User: Which surface of the target does this minibinder cover? The target is a DUF1330 domain-containing protein from Vibrio, possibly one domain of it.

Target sequence: MTTTYLYIQFKIEDKDAFREYAQRVPETMKIYGGKMIAFNKSPIALHGELSSEACVLQEWPSVNAAKQWQDSPEYAPLKKLRDEKAMSKVKIIPIPAMQ

Starting binder: SKELRRILREIKDDMAEFLRFLAGKGEGNAVFILFAVFIDVDEDEPIDEVNPAMLKSLKKAYEVLEEQIKKYGPKSPSPLKALEKLGKVIEENQ

Here is the predicted structure of the unmutated complex.
Amino acid sequence: MTTTYLYIQFKIEDKDAFREYAQRVPETMKIYGGKMIAFNKSPIALHGELSSEACVLQEWPSVNAAKQWQDSPEYAPLKKLRDEKAMSKVKIIPIPAMQ
Amino acid sequence: SKELRRILREIKDDMAEFLRFLAGKGEGNAVFILFAVFIDVDEDEPIDEVNPAMLKSLKKAYEVLEEQIKKYGPKSPSPLKALEKLGKVIEENQ
């Protein structure tokens, strides 16, 4: 098992829905060993152009744990809230730790 | 309103150092919850009023901030000021 970071990019579409999502999602992640480690609402590029609006980093014990969470019954209602109201242009990029 | 945006920005600023401390303690989940409540306070658009969804979010922020202060101590007067202002906004909008 290799510690895996999820780099997630998204556009916030509904701020109230995003706040509801943000309050509820950490406890669903904790069940599968994940945690939030960074968030930038409005990233500023040090070089190049950004195409994204907001981004987060999550830490997981493995890519499989992150997948289990993504497909979990605990996350399902929040996944629906994310996709239907809170966010758009969601991209999820797993980055395994180098060791 | 401008007054509501100003108060929310003050709360965010009063918490800022404590949130950095919490992040260093591995409390990223708590930091994320608290940060998300105030995601739009630096925007130019007015915050209309505290609607029911926002009020629920502010109450959660109060609980999380209070819990973290109890767990670690406030480290300075600033997070206590933030908690007091947050409580006032909640009271005034119920």

Reply: It covers a helical face running from K15 to P26, plus nearby strand and loop residues including M36, F39 and K41. The binder uses helices 2 and 3 and their connecting loop. All structures and outcomes here are computed, with nothing measured experimentally. Names such as K15 mean target residues unless marked otherwise, while "position" always refers to the binder.

User: The first variant has I to R at position 33 in helix 2, with A to S at position 53, M to K at position 54 and K to R at position 60 in helix 3. The originals touch target D16, Q23 and P26. After these replacements, does binding go down?

Reply: Yes, predicted binding goes down, so the start remains the working design. Arginine at position 33 hydrogen-bonds to Q23, but the new lysine sits near R19, where like charges may repel.

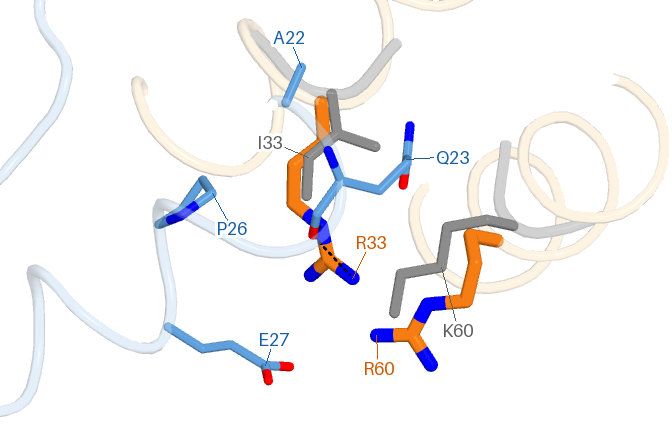
I to R at position 33 and K to R at position 60, old side chains gray and new ones orange, with target Q23, P26 and E27 in blue. Only one of the repeated predictions is pictured each time, with dashes for its possible hydrogen bonds; the discussion ignores those that don't recur across predictions.

User: Would N to D at position 29 with E to D at position 43 be a gain or a loss? The helix 2 asparagine touches P26 and hydrogen-bonds to the M36 backbone; the loop glutamate forms salt bridges with K15 and K41.

Reply: A predicted gain, and this becomes the working design. Those contacts persist, and position 29 also meets K35. An acid may suit that positive neighbor, though neither replacement is tested alone.

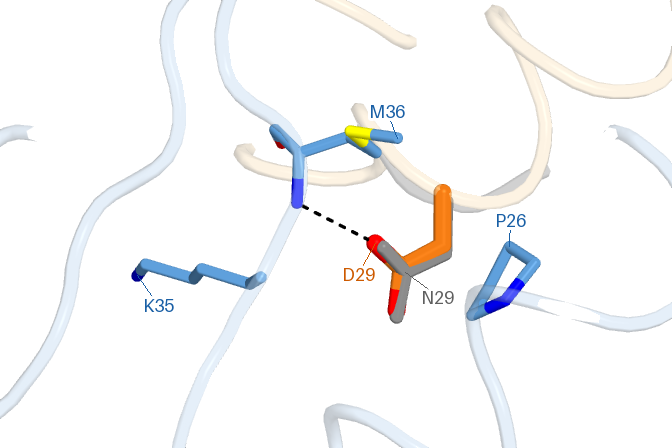
N to D at position 29, with target P26, K35 and M36.

User: The helix 2 isoleucine nestled against target I12, K15, F18, F39 and K41 changes next: I to F at position 39. Is that worse than the working design?

Reply: No, they are comparable in the predictions, and isoleucine stays. The ring reaches R19 but gives up target F39 and a backbone hydrogen bond to K41, plausibly an even trade.

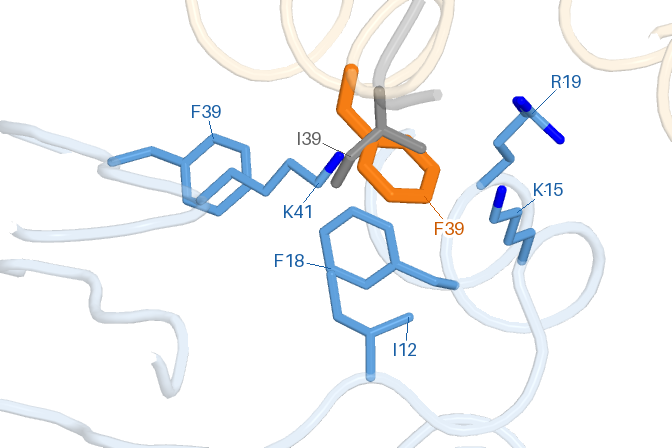
I to F at position 39, among target I12, K15, F18, R19, F39 and K41.

User: Does N to K at position 51 reduce affinity? This loop asparagine hydrogen-bonds to D16.

Reply: No, computed affinity seems steady, and the replacement is not kept. Lysine finds no lasting partner, while position 54 settles against R19. The D16 bond appears dispensable here.

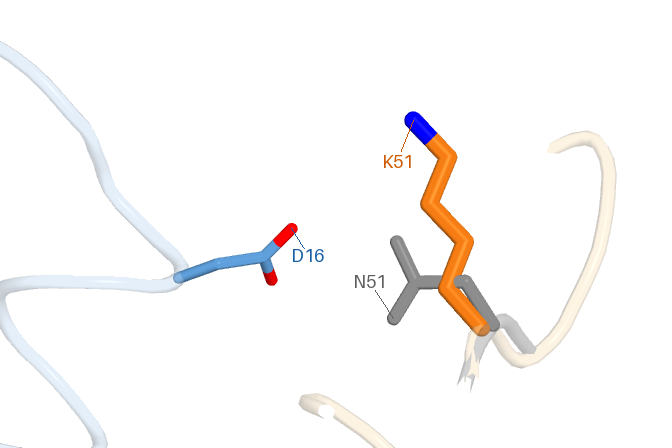
N to K at position 51, near target D16.

User: Position 29 contacts P26, K35 and the M36 backbone, and position 53 rests on D16. After D to V at position 29 and A to Y at position 53, does binding drop?

Reply: Yes, predicted binding drops sharply, and both are discarded. Tyrosine still touches D16, but valine retains only P26. Its side chain cannot hydrogen-bond to M36, a likely cost, though tyrosine's bulk may contribute.

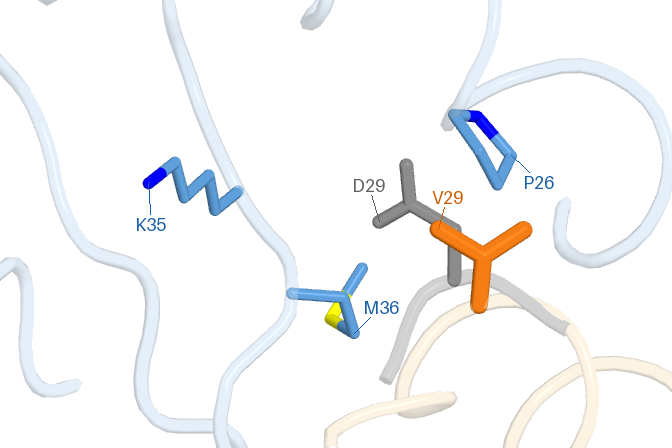
D to V at position 29, beside target P26, K35 and M36.

User: Would S to K at position 57, where helix 3 leans on R19, be a gain or a loss?

Reply: A modelled loss, so serine stays. Lysine adds contacts with E20 and Q23, but positions 51 and 53 let go of D16. The longer side chain may shift this end of the interface.

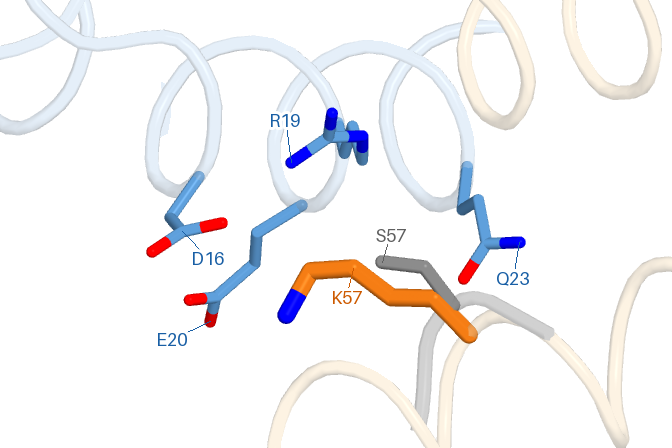
S to K at position 57, with target D16, R19, E20 and Q23.

User: Take I to R at position 33, A to L at position 36, D to E at position 40 and E to L at position 45. The isoleucine touches Q23 and P26, the alanine F18, and the aspartate K15 and R19; the loop glutamate grazes K15. Is this variant worse?

Reply: Yes, it is predicted to bind far worse and is dropped. Arginine pairs with E27 and position 40 keeps its R19 salt bridge, but positions 32 and 36 lose F18, and position 35 loses target F39. Leucine at position 36, now against A22 and Q23, may wedge helix 2 away from those rings.

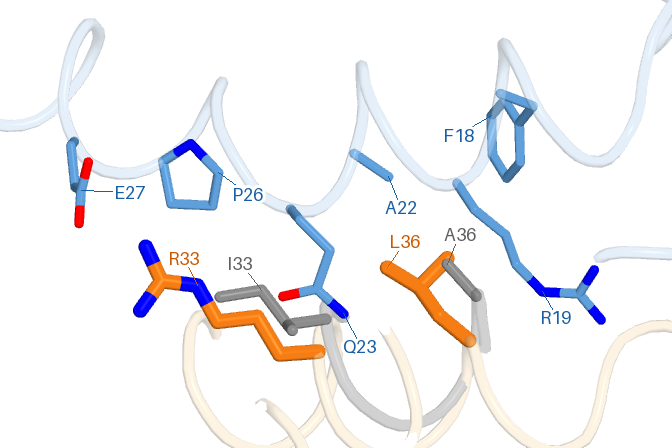
A to L at position 36 and I to R at position 33, with target F18, A22, Q23, P26 and E27.

User: Does G to K at position 28 with E to S at position 92 reduce affinity? The helix 2 glycine only brushes M36, and the helix 4 glutamate has no stable target contact.

Reply: Yes, predicted affinity decreases, so neither carries forward. Lysine reaches I37 and serine stays off the interface. Position 29 loses K35, perhaps because the added positive charge disturbs that pairing.

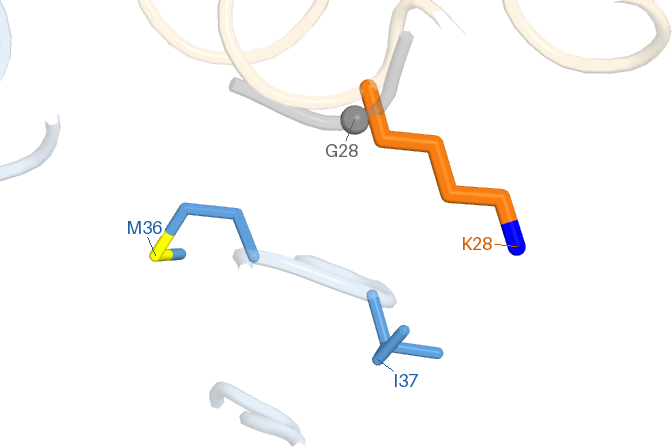
G to K at position 28, beside target M36 and I37.

User: Now combine G to K at position 28, D to E at position 43, M to Y at position 54 and K to R at position 60. In order, the originals skim M36, bridge K15 and K41, skim D16 and touch Q23. Does binding go down?

Reply: Yes, modelled binding falls, leaving the working design unchanged. Position 43 keeps its bridges, tyrosine meets R19, arginine pairs with E27, and position 29 pairs with K30. Lysine again reaches I37 as position 29 loses K35, suggesting the same problem without isolating it.

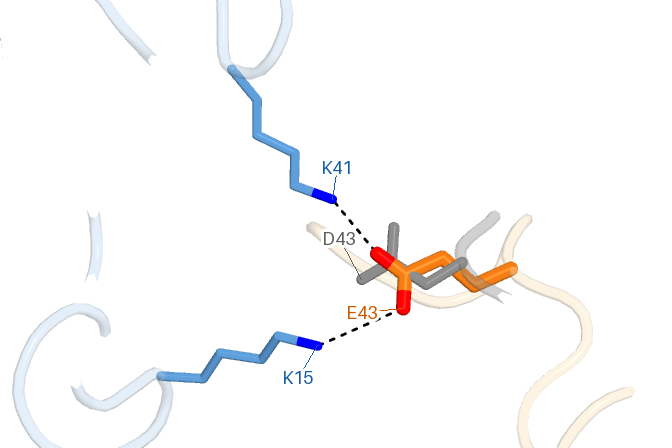
D to E at position 43, with target K15 and K41.

User: In helix 2, would A to R at position 36 with D to L at position 40 be a gain or a loss? The alanine sits against F18; the aspartate touches K15 and pairs with R19.

Reply: A large predicted loss, and neither is kept. The variant cannot be placed reliably, so its contacts are unknown. Crowding near F18 and removing an acid beside positive residues are both plausible causes.

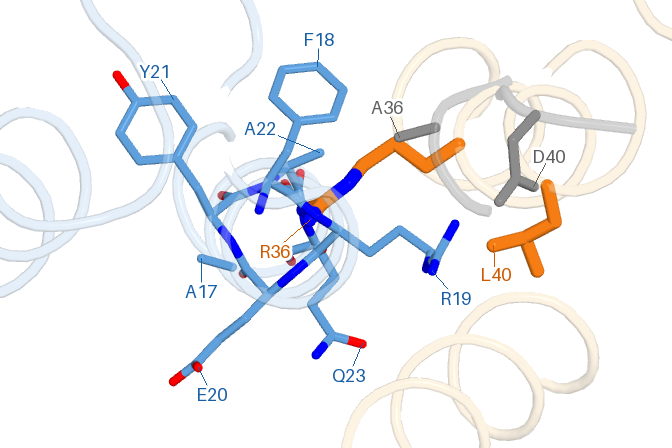
A to R at position 36 and D to L at position 40, overlaid on the earlier design's pose, near target F18, R19 and A22.

User: Consider F to I at position 32, I to H at position 33, F to W at position 35 and N to R at position 51. Position 32 spans target F18, A22, M36 and F39; the others touch Q23 and P26, target F39, and D16, respectively. Is this worse than the working design?

Reply: Yes, much worse by prediction, so it is set aside. Histidine bonds to Q23, tryptophan keeps target F39, and arginine pairs with D16, though close to positive R19. Position 32 retains only M36 and position 36 loses F18, so reduced hydrophobic packing is a likely cause.

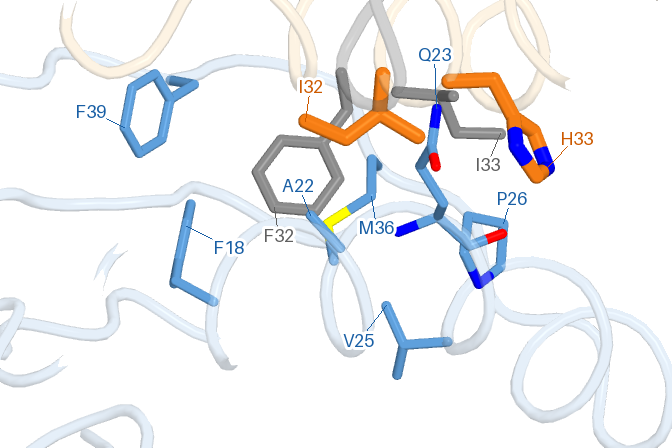
F to I at position 32 and I to H at position 33, with target F18, A22, Q23, M36 and F39.

User: Does affinity fall with A to V at position 36, D to V at position 43, A to V at position 53 and S to Y at position 57? These currently contact F18, the K15 and K41 pair, D16 and R19, respectively.

Reply: Yes, computed affinity falls steeply, and none is retained. Positions 36 and 57 touch more of the target helix, but position 43 loses its salt bridges and position 51 its D16 bond. Extra bulk apparently cannot make up for lost charge pairing, and may itself strain the fit.

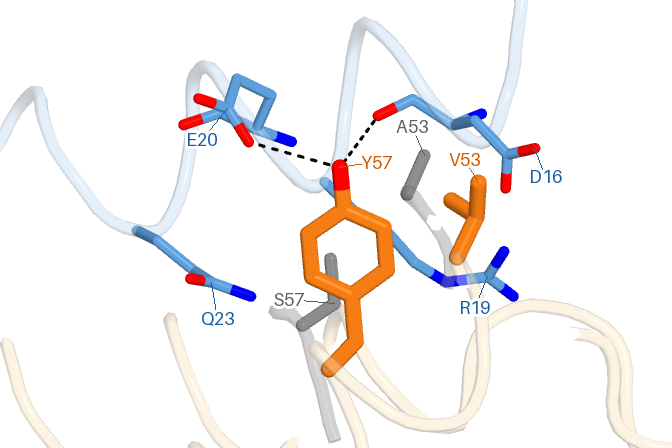
S to Y at position 57 and A to V at position 53, with target D16, R19, E20 and Q23.

User: Position 35 in helix 2 lies against target F39. After F to Q at position 35, does binding go down?

Reply: No, predicted binding goes up instead, and glutamine joins the working design. It still lies against target F39, while position 54 gains R19 and position 57 hydrogen-bonds to Q23. A ring seems unnecessary here, although the local contacts do not explain the improvement.

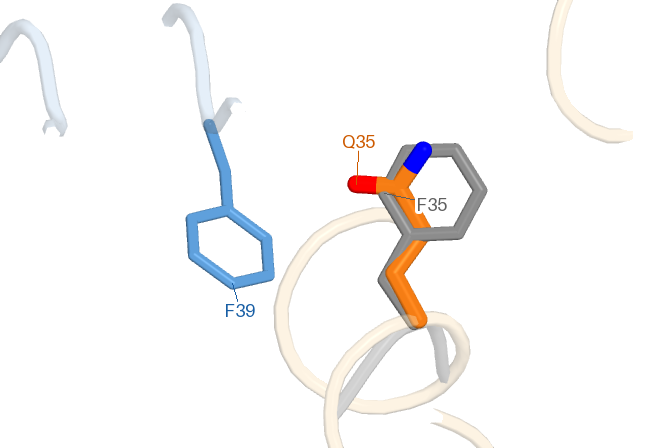
F to Q at position 35, beside target F39.

User: Would D to V at position 40 alone be a gain or a loss? The aspartate touches K15 and forms a salt bridge with R19.

Reply: An expected loss, so aspartate stays. Valine hardly reaches R19, backbone hydrogen bonds to R19 and K41 disappear, and position 39 loses I12. The acid probably steadies this whole stretch of helix 2.

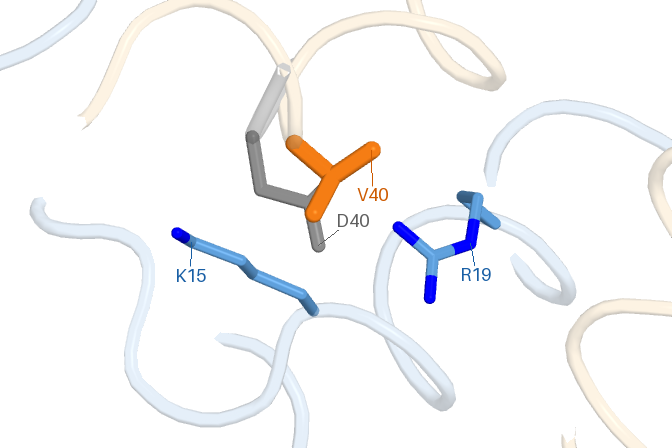
D to V at position 40, with target K15 and R19.

User: Is the variant with F to T at position 32 and V to A at position 37 worse? The ring covers target F18, A22, M36 and F39, and the valine's backbone bonds to R19.

Reply: Yes, it is predicted to bind worse and is not adopted. Threonine keeps only A22 and M36, alanine loses the R19 bond, and positions 35 and 36 leave the target's aromatic rings. This again suggests that position 32 needs a broad hydrophobic side chain.

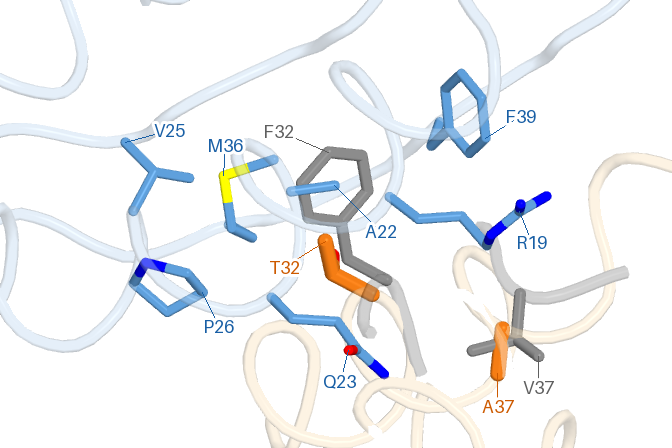
F to T at position 32 and V to A at position 37, with target R19, A22, M36 and F39.

User: In the loop, does D to N at position 43 with E to L at position 45 reduce affinity? The aspartate bridges K15 and K41, while the glutamate only grazes K15.

Reply: Yes, modelled affinity decreases, so both acids stay. Asparagine has no steady partner and leucine remains marginal, although position 40 now pairs with K15. Since asparagine is about the size of aspartate, the missing charge probably matters.

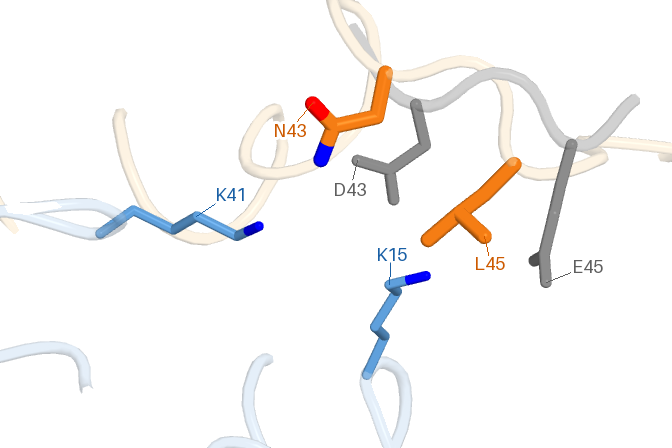
D to N at position 43 and E to L at position 45, near target K15 and K41.

User: Take V to T at position 37, I to F at position 39, P to E at position 46 and M to F at position 54. The valine and methionine contact R19, the isoleucine sits in the patch around I12 and F18, and the loop proline has no steady partner. Does binding go down?

Reply: No, predicted binding rises, and all four enter the working design. Threonine keeps the backbone bond to R19 and adds a hydrogen bond to Q23. The rings pack much as their predecessors do, and glutamate stays free of the target. The new hydroxyl may help, as may the ring against R19, but neither is isolated; phenylalanine alone at position 39 is neutral in the earlier variant.

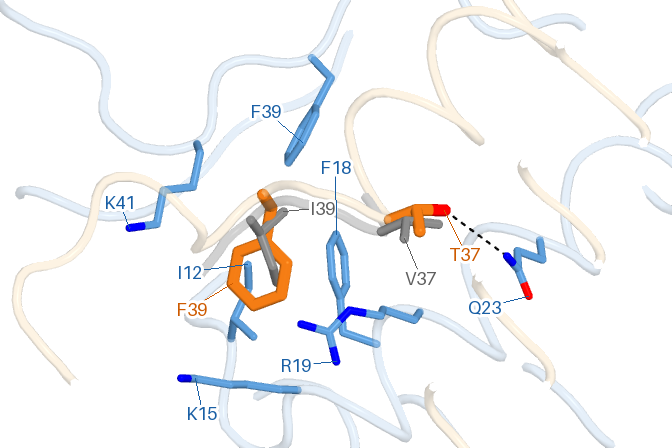
I to F at position 39 and V to T at position 37, with target I12, F18, R19, Q23 and F39.

User: Would A to F at position 36, F to H at position 39, F to A at position 54 and K to R at position 60 be a gain or a loss? In order, they touch F18, the patch around I12 and F18, R19 and Q23.

Reply: A large predicted loss, so none is kept. Position 36 reaches target F18 and F39, but histidine retains only K15 and K41, and position 54 leaves R19. Lost hydrophobic cover and crowding at position 36 may both contribute.

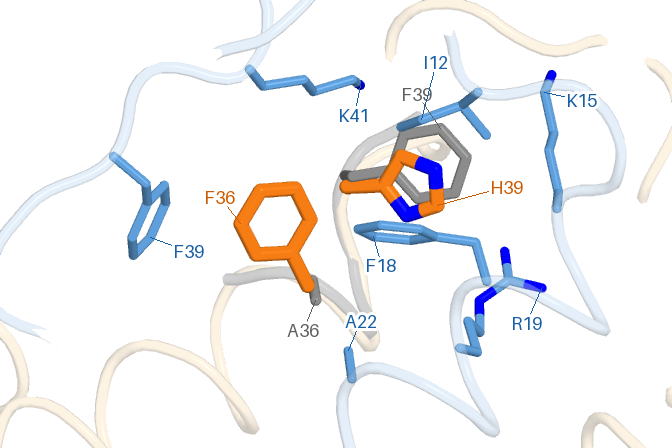
F to H at position 39 and A to F at position 36, with target I12, K15, F18, F39 and K41.

User: Which design comes out best?

Reply: The one carrying binder residues D29, Q35, T37, F39, D43, E46 and F54. It is predicted to bind far better than the start, with a confidently modelled interface.

Final sequence: SKELRRILREIKDDMAEFLRFLAGKGEGDAVFILQATFFDVDDDEEIDEVNPAFLKSLKKAYEVLEEQIKKYGPKSPSPLKALEKLGKVIEENQ

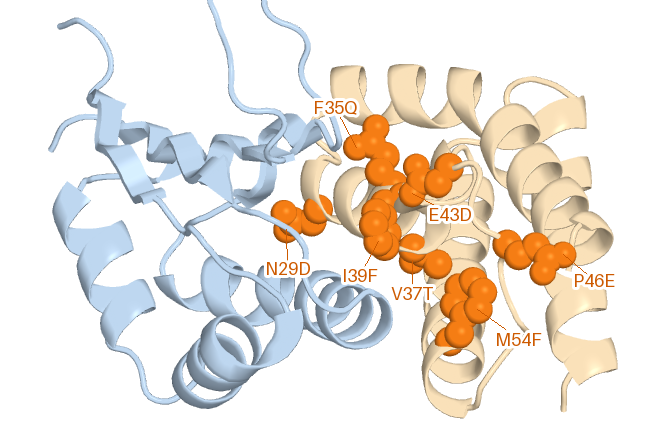
The whole final complex, target pale blue and binder pale orange, with side chains that differ from the start as orange spheres.

User: What does this target want from a binder?

Reply: The predictions favor a closely seated helix 2, with phenylalanine at position 32, small alanine at position 36, and isoleucine or phenylalanine at position 39 covering the hydrophobic surface around target F18, M36 and F39. Beside these, they favor aspartates at positions 40 and 43, facing the positive cluster of K15, R19 and K41. Polar residues suit the remaining sites: aspartate at position 29 for the M36 backbone, glutamine at position 35, and possibly threonine at position 37 for Q23.

They disfavor removing those acids, shrinking position 32, enlarging position 36, or putting lysine at positions 28, 54 or 57. Of these warnings, only those for positions 40 and 57 rest on single replacements; the others are inferred from combined variants.